Designing a minibinder against a DUF427 protein

A loop tyrosine is the landmark of this site on the DUF427 domain-containing protein from Cellulomonas cellasea. Around it lie a tryptophan on a strand, a short helix and several charged side chains. The binder is a helical protein of 67 residues. All structures and outcomes here come from computation, and none has been measured.

Target sequence: MTELSLVWRIAQHGWAECELETPDGRVVVPASYVTDAPENLLSGLTHVCAWDGSTTFTFVGEPAEYRWTLTAAAGVLEVAIEHRAGTAGAGSLWAPAWSGASALSTFARVSVRAFDAVLHEHGPSSYEQVWGRPFPAAELDGLRSAWRRLRASGA

Starting binder: MRSNLSPAQRERVLAFYRRVYAKAQADSANGRPVPPPEWVRAHVLRYAARNGILEEEAEEIIAEVVA

Structure prediction before any mutation:
């Protein structure tokens, strides 16, 4: 009923945002070129599509760092996003920023569509100039394949 | 020069610049494309602005590291 949406939005000079909306609310997670944020998201999703369990990765954003935890079990994906103060290591604690859940196969499909849309909007050359790294085509293909296998198994 | 930077603000910009530089160096060592220097500078200036640091102040910090 409530639509799941995910948007990967790049901005000049290596700044980006991942906007995520589920029935549980909406979050915008900023990202800097300094982390391989889109590759990490795509690879994390690919992992949980193939195997139940959890994976984590980080977006470095302004002024905080964000840690994503993806947990998949029985066709459901839970997403937890935590944040902490900037580049401070010791002494900074992760605190909840957002959490939500959706069908795993739906989340994977929406993510594939989001990255397809960014590629169509920019093209590979412009995407690289804006973001600072090539479009993550291999990682996207990996997620697309994992999603297809998930669907084929009846999941 | 009218810097009101705290030592913590200065260290945050420096740490971020070092992180960006380290990523660019790792990408170069692996044969990956790296952004041009002016792009890296703009990235760090945008970080500084998001932290309430004036562009002039951030440019001075970057110049110190580059020199």
């Amino acid at each position: 009923m409530t639509e799941l949406s995910l948007v990967w939005r790049i901005a000049q000079h290596g700044w980006a945002e991942c906007e995520l909306e589920t029935p549980d609310g909406r979050v915008v997670v900023p990202a800097s070129y300094v982390t391989d944020a889109p590759e990490n998201l795509l690879s994390g999703l690919t992992h949980v599509c193939a195997w139940d369990g959890s994976t984590t990765f980080t977006f470095v954003g302004e002024p905080a760092e964000y840690r994503w935890t993806l947990t998949a079990a029985a066709g459901v994906l839970e997403v937890a996003i935590e944040h902490r103060a900037g580049t401070a290591g010791a002494g900074s604690l992760w605190a909840p920023a957002w959490s939500g859940a959706s069908a795993l196969s739906t989340f994977a499909r929406v993510s594939v569509r989001a990255f397809d849309a960014v590629l169509h909007e920019h093209g590979p050359s412009s995407y690289e100039q804006v973001w600072g790294r090539p479009f993550p085509a291999a990682e996207l293909d990996g997620l697309r394949s994992a999603w297809r296998r998930l669907r084929a198994s009846g999941a | 020069m009218r810097s009101n930077l705290s030592p913590a603000q200065r260290e945050r910009v420096l740490a971020f610049y070092r992180r960006v530089y380290a990523k660019a160096q790792a990408d170069s060592a692996n044969g990956r494309p790296v952004p041009p220097p002016e792009w890296v500078r703009a990235h760090v200036l945008r970080y500084a602005a998001r932290n309430g640091i004036l562009e002039e102040e951030a440019e001075e910090i970057i110049a110190e590291v580059v020199a």

In the starting model, the binder's first helix lays Phe16, Val20 and Lys23 against the target's Val34, with the latter two also touching the landmark, Tyr33. The second helix brings Trp39 and His43 to the target's stretch from His13 to Trp15, and the loop between the helices passes the target's Arg133. Each step mutates the current lead, meaning the best design so far, and is judged against it. Only improvements are kept.

After Arg12Tyr + Trp39Phe, the binder is predicted to bind more loosely. In the first helix, Arg12 has no steady contact, whereas tyrosine hydrogen-bonds to the target's Glu62 and the backbone of Pro63. In the second, phenylalanine keeps the packing partners of Trp39 but cannot make its hydrogen bond to the target's Gln129 backbone. The binder's Phe16 and Arg19 also leave Val34. Either mutation could be responsible.

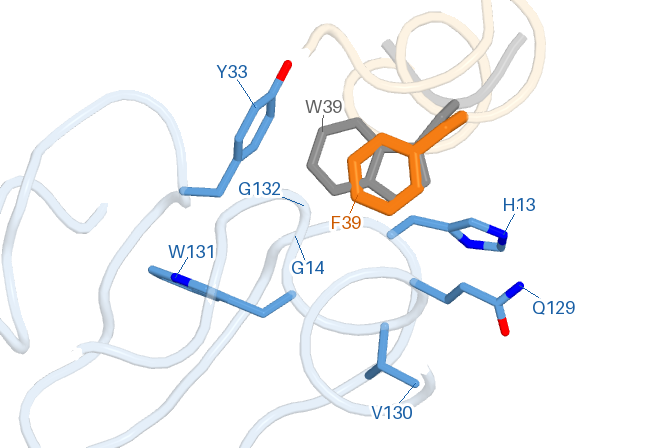
Trp39Phe beside the target's His13, Tyr33, Gln129 and Trp131, with the old side chain gray, the new one orange and target residues blue. Dashes in these pictures mark polar contacts in a single prediction; the description keeps to bonds found in a majority of the models.

Here Arg12Tyr is examined alone, and predicted binding is diminished. The tyrosine packs on the target's Gly86 to Ala88 and hydrogen-bonds to the Gly86 backbone. The binder's Tyr17 gains Glu62, but Phe16 loses Trp15 and Val34, and Arg19 loses Val34. The new contacts seem to come at the price of the first helix's original seating.

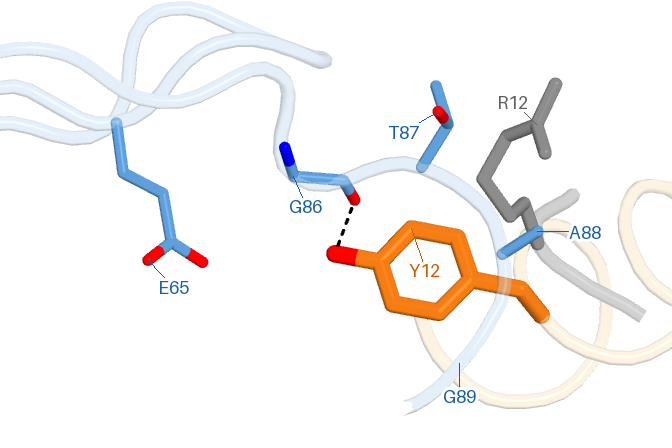
Arg12Tyr near the target's Gly86, Thr87 and Ala88, with the old binder laid onto the new pose.

The Tyr47Phe variant comes out as inconsequential for predicted binding. This second-helix ring packs on the target's Trp15 with or without its hydroxyl, and phenylalanine also touches Glu62. The hydroxyl appears dispensable, even though some contacts with the target's Tyr33 and Val34 lapse elsewhere.

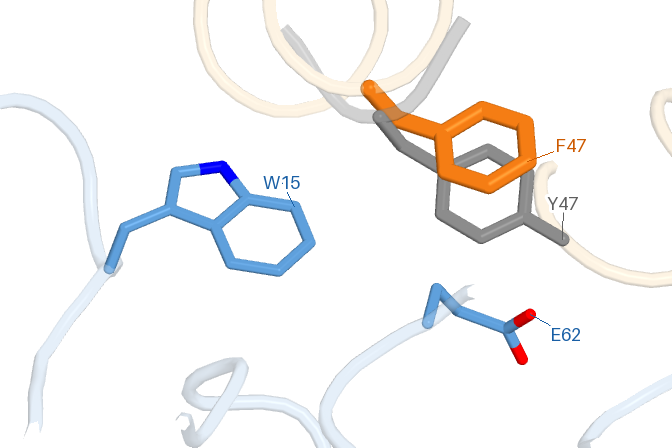
Tyr47Phe with the target's Trp15 and Glu62.

After Lys23Arg + Ala42Pro, the binder is expected to hold less tightly. Arginine preserves the lysine's packing and its salt bridge to the target's Asp36, but now presses against the similarly charged Arg133. Proline touches the target's His13 as alanine does, yet lacks the backbone hydrogen that a helix normally needs. The binder's Val20 and His43 lose their packing on Tyr33. Charge repulsion and helix strain are both plausible causes.

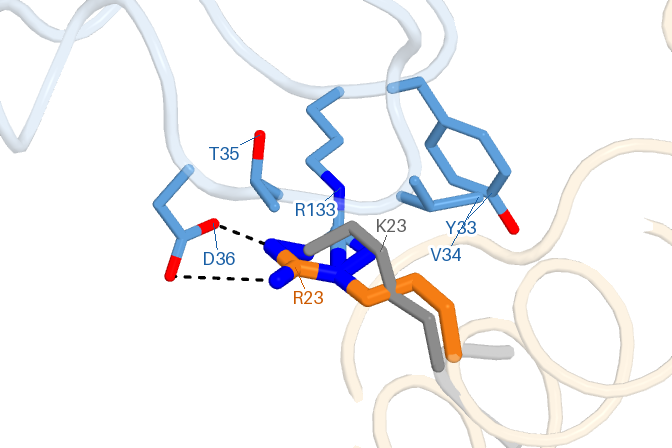
Lys23Arg among the target's Tyr33, Val34, Asp36 and Arg133.

Next Arg50Tyr is examined, and modelled binding is essentially unaffected. Arg50, late in the second helix, packs on the target's Trp15 and Glu62, while tyrosine finds no steady partner. Those contacts apparently contribute little.

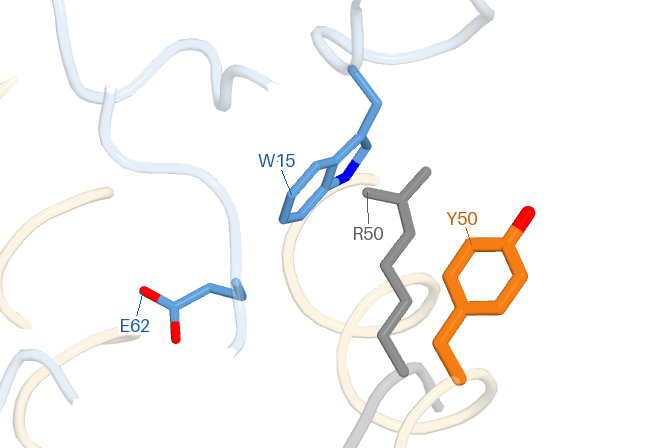
Arg50Tyr near the target's Trp15 and Glu62.

For Asp27Glu + Tyr47His, the predicted verdict is neutral. Asp27, toward the end of the first helix, hydrogen-bonds to the target's Tyr33. The longer glutamate trades that bond for a salt bridge with Arg133, while approaching the negative Asp36. Histidine at 47 keeps a ring on the target's Trp15 and also touches Glu62. The gains and losses may simply balance.

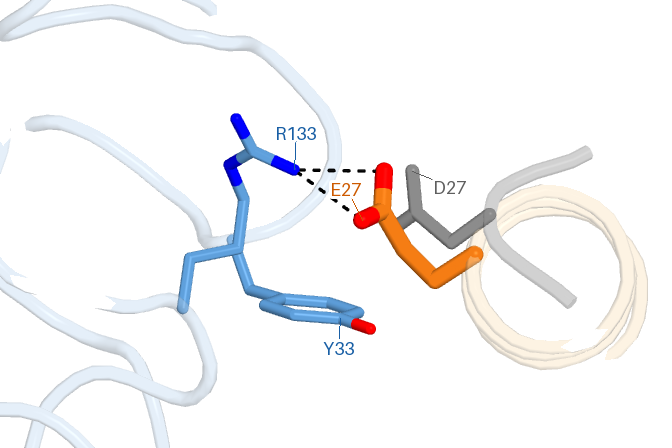
Asp27Glu with the target's Tyr33 and Arg133.

After Asp27Pro + Asn51Ser, the binder is predicted to bind far more loosely, and the model cannot place it reliably. The original residues hydrogen-bond to the target's Tyr33 and Glu62, respectively. Proline cannot replace the first bond and may distort its helix, while serine, in the second helix, may be too short for the other. Their separate effects are unknown.

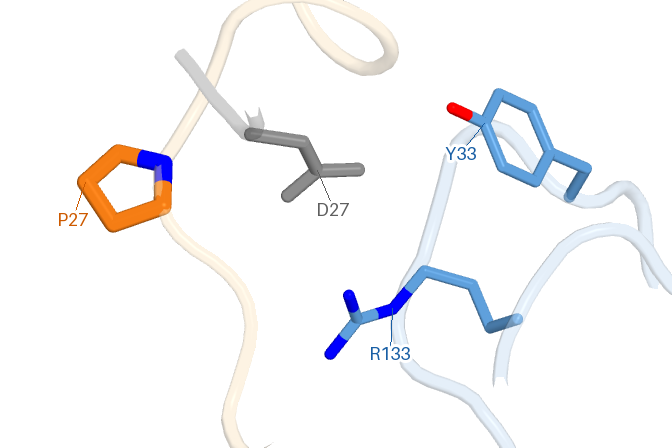
Asp27Pro near the target's Tyr33 and Arg133, with the variant laid onto the earlier design's pose.

With Arg50Val, predicted binding is about unchanged. Valine gives up the arginine's packing on the target's Trp15 and Glu62 and makes no lasting contact of its own. Two quite different replacements are now tolerated, which suggests that position 50 is peripheral.

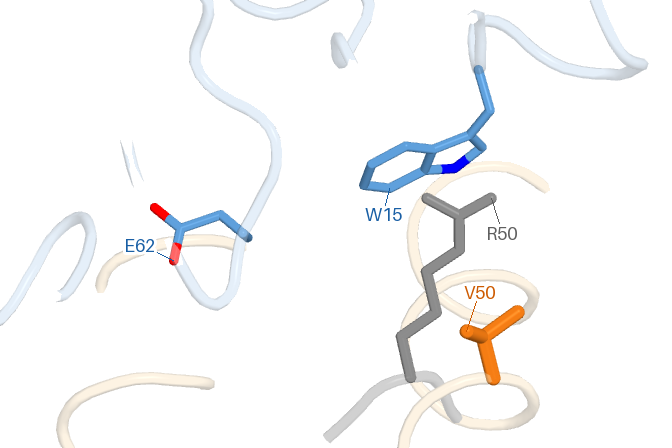
Arg50Val near the target's Trp15 and Glu62.

The Ala42Gly + Tyr47Trp variant is computed to be detrimental. Without the alanine's methyl group, position 42 hardly reaches the target's His13. Tryptophan at 47 packs on Trp15 and Glu62, much as phenylalanine and histidine do, and the binder's Phe16 slips off Val34. The cost could come from the lost methyl, a floppier helix or the bulkier ring.

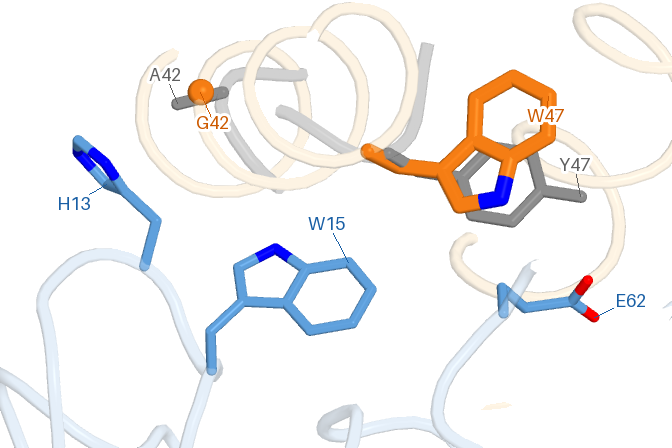
Ala42Gly + Tyr47Trp with the target's His13, Trp15 and Glu62.

After Arg32Ser + Trp39Tyr, predicted binding falls sharply, leaving no trustworthy arrangement of the two proteins. The binder's loop residue Arg32 rests against the target's Arg133 despite their like charges. Trp39 spans the target's His13, Gly14, Tyr33, Trp131 and Gly132 and bonds to the Gln129 backbone. A smaller ring may fill this space poorly, although the serine could share the blame.

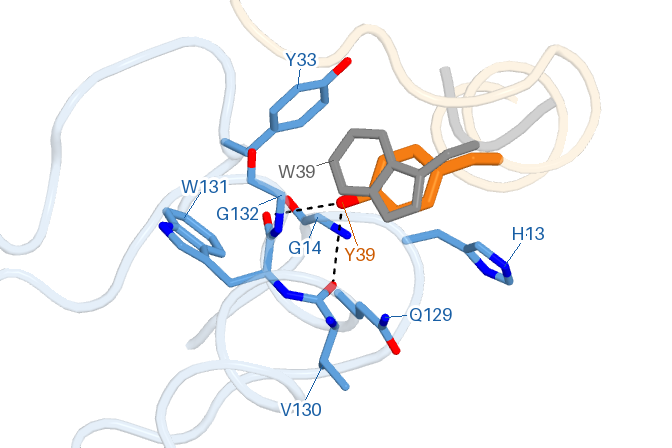
Trp39Tyr among the target's His13, Gly14, Tyr33, Gln129 and Trp131.

Here Lys23Asn is examined. Binding is predicted to be greatly diminished, and the binder's position becomes uncertain. Lysine does two jobs: its carbon chain lies on the target's Tyr33 and Val34, and its charged tip pairs with Asp36. Asparagine is short and neutral, so it probably does neither. Because the mutation comes alone, the loss can be assigned to this position.

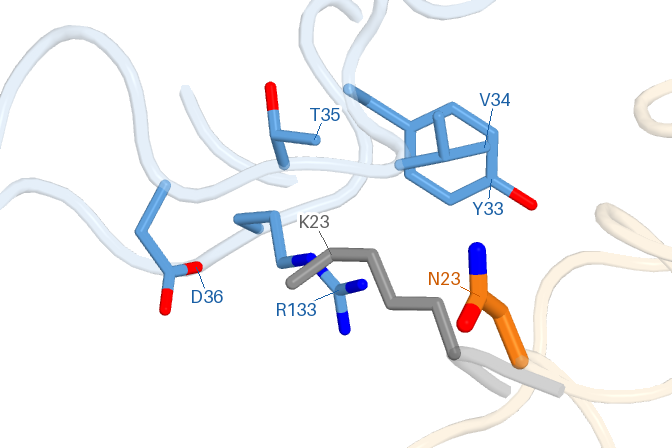
Lys23Asn with the target's Tyr33, Val34 and Asp36.

The computed verdict on Ala24Asp + Pro35Glu is strongly detrimental, with no dependable binding geometry. Ala24 in the first helix only grazes the target's Tyr33, and Pro35 in the loop packs against it. Two acids beside this aromatic ring may be costly to shield from water, and removing proline may also loosen the loop.

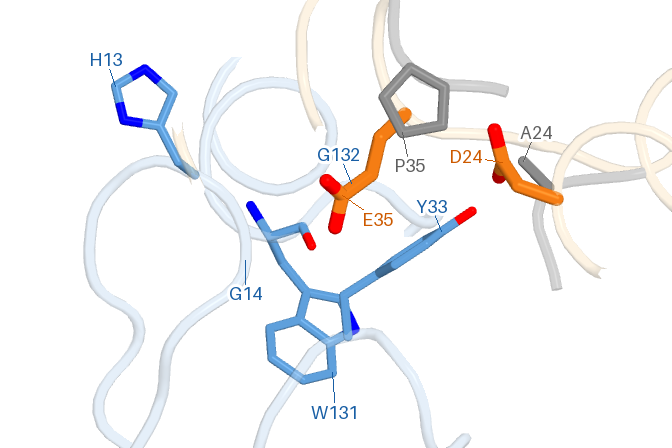
Ala24Asp + Pro35Glu near the target's Tyr33 and Trp131, with the variant laid onto the earlier design's pose.

After Arg46Gly, the binder is predicted to bind tighter, and this variant becomes the current lead. Arg46 in the second helix packs on the target's Trp15, which glycine scarcely touches. Elsewhere, the binder's Arg19 gains a hydrogen bond to Thr87, and His43 stops packing on His13. Removing a long side chain may let the binder settle differently, but the contacts do not fully explain the gain.

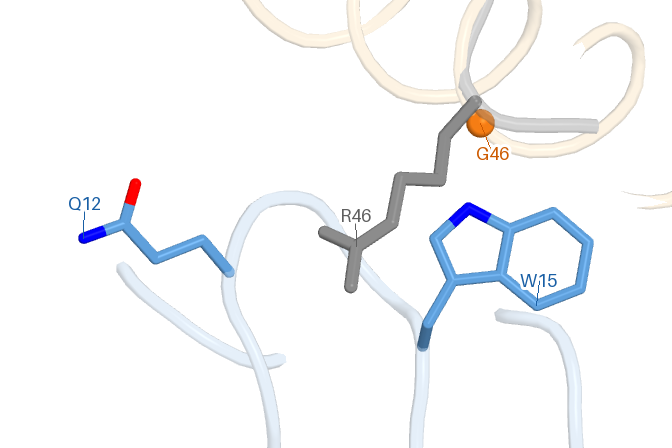
Arg46Gly near the target's Gln12 and Trp15.

Now Arg12Tyr is examined with Gly46 in place, and predicted binding is much diminished. In this lead, Arg12 packs on the target's Ala88. Tyrosine instead touches Gly86 and Thr87 and hydrogen-bonds to Glu62 and the Pro63 backbone. Meanwhile the binder's Arg19 loses its packing on Val60, its salt bridge with Glu65 and its bond to Thr87. Again the tyrosine seems to displace more useful interactions.

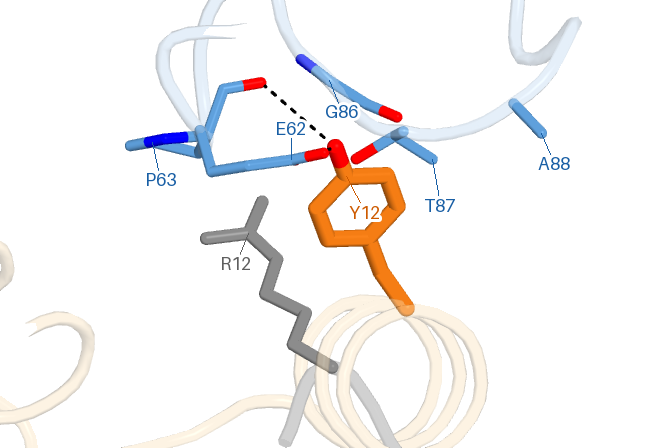
Arg12Tyr with the target's Glu62, Pro63, Thr87 and Ala88.

The His43Met + Asn51Tyr variant is predicted to be detrimental. His43 hydrogen-bonds to the target's Trp15, Ser32 and His13 backbone. Methionine fills the same space but retains only the bond made by its own backbone to Trp15. Tyrosine at 51 packs on the target's Pro63, which asparagine merely brushes in this lead, and the binder's Arg19 switches from Glu65 to Glu62. The lost histidine bonds are a reasonable suspect, though neither mutation is tested alone.

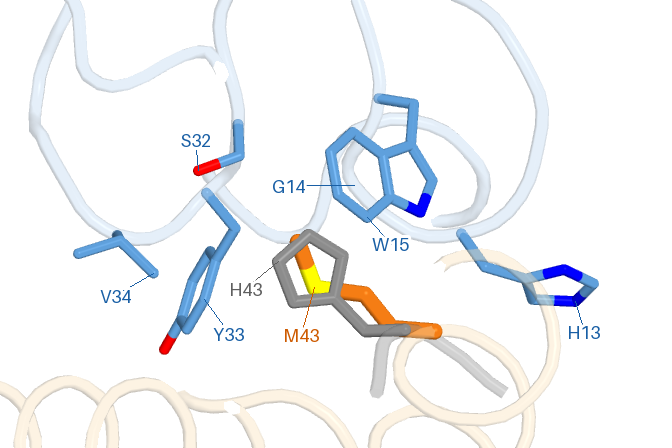
His43Met among the target's His13, Gly14, Trp15, Ser32 and Tyr33.

After Arg32Tyr + Pro33Asn, the binder is expected to bind tighter, so both loop mutations join Gly46 in the current lead. Arg32 forms a salt bridge with the target's Asp36 in the preceding lead, but also crowds the positive Arg133. Neutral tyrosine hydrogen-bonds to Arg133 and packs on it and Pro134. Asparagine turns the proline's faint touch on the target's Glu128 into a hydrogen bond. Relieved repulsion and better polar pairing may both help, and the credit belongs to the pair.

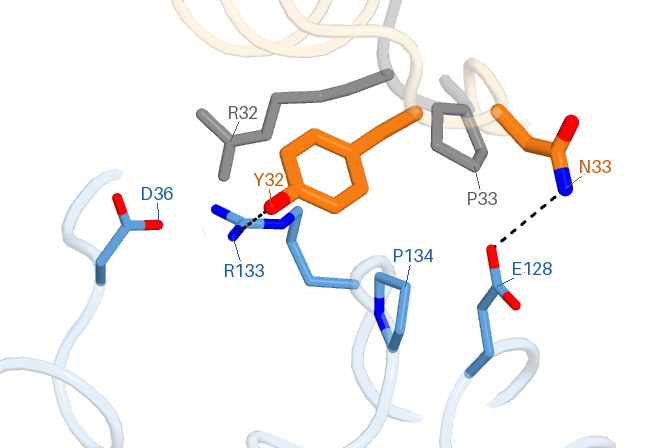
Arg32Tyr + Pro33Asn with the target's Asp36, Glu128, Arg133 and Pro134.

Here Trp39Val + Ala42His is examined. Modelled binding is severely weakened, and no convincing complex emerges. Valine is too small to reproduce the tryptophan's broad packing and cannot make its bond to the target's Gln129. Histidine adds bulk where alanine fits against the target's His13. A cavity, a clash or both could account for the loss.

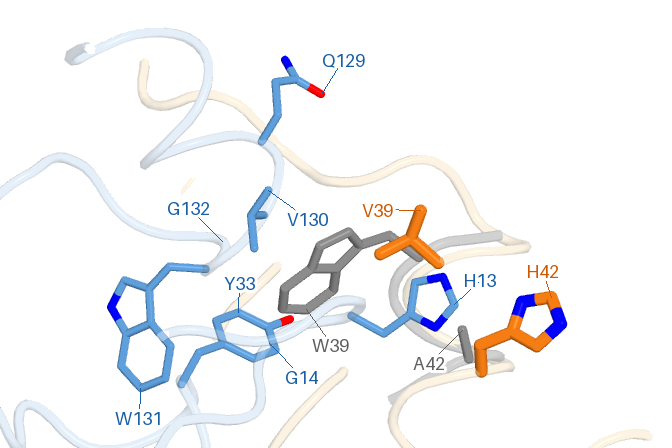
Trp39Val + Ala42His among the target's His13, Tyr33, Gln129 and Trp131.

For Arg12Tyr in the lead with the revised loop, the predicted verdict is detrimental. Tyrosine extends the arginine's contact with the target's Ala88 to Pro63, Gly86 and Thr87, and the binder's Gln9 gains backbone hydrogen bonds there. However, Phe16 loses the target's Trp15, Arg19 its salt bridge with Glu65, and Val20 its packing on Tyr33. In every background, this ring appears to unseat the first helix.

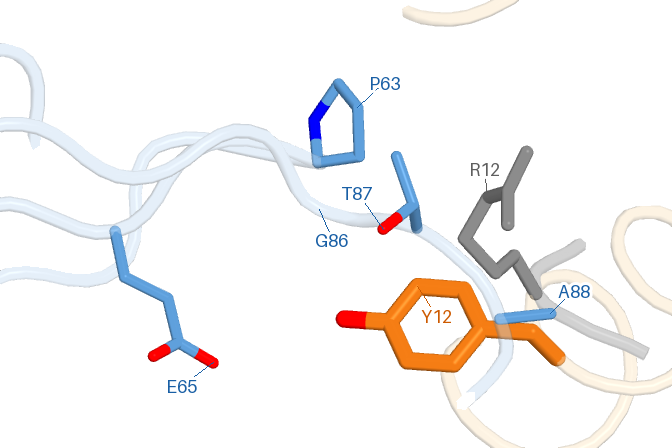
Arg12Tyr near the target's Pro63, Gly86, Thr87 and Ala88, with the old binder laid onto the new pose.

The best design overall carries Arg32Tyr + Pro33Asn + Arg46Gly. It is predicted to bind far better than the starting binder, and its interface is modelled with confidence.

Final binder: MRSNLSPAQRERVLAFYRRVYAKAQADSANGYNVPPPEWVRAHVLGYAARNGILEEEAEEIIAEVVA

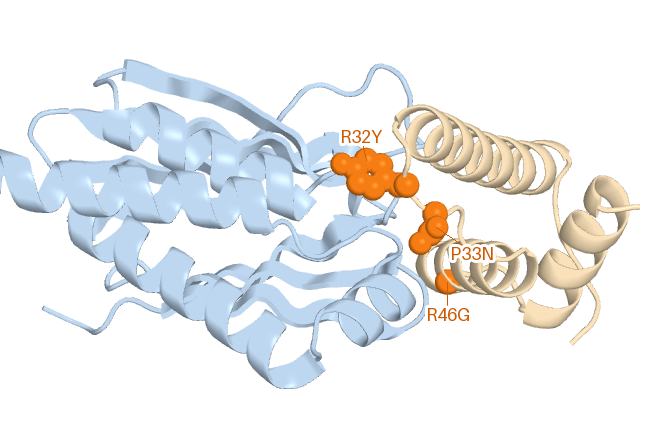
The whole final complex, with the target pale blue, the binder pale orange and the side chains that differ from the start as orange spheres.

The predictions favor a binder that covers the target's Tyr33, Val34 and Trp15. In the first helix, Phe16 and Val20 supply hydrophobic packing, Arg19 pairs with the target's Glu65, and position 23 calls for a long, positive side chain such as lysine to reach Asp36. Either acid seems acceptable at 27. In the second helix, the models favor a large tryptophan at 39, a small alanine at 42 and a hydrogen-bonding histidine at 43, although these preferences rest on paired mutations. Glycine is favored over arginine at 46, position 47 accepts several medium-sized rings, and 50 is permissive. In the loop, neutral hydrogen-bonding residues at 32 and 33 together suit the target's Arg133 and Glu128.

The predictions argue against tyrosine at 12 and asparagine at 23 and, less directly, against prolines within the helices or acids at 24 and 35 together. They favor new contacts only when the established ones survive around them.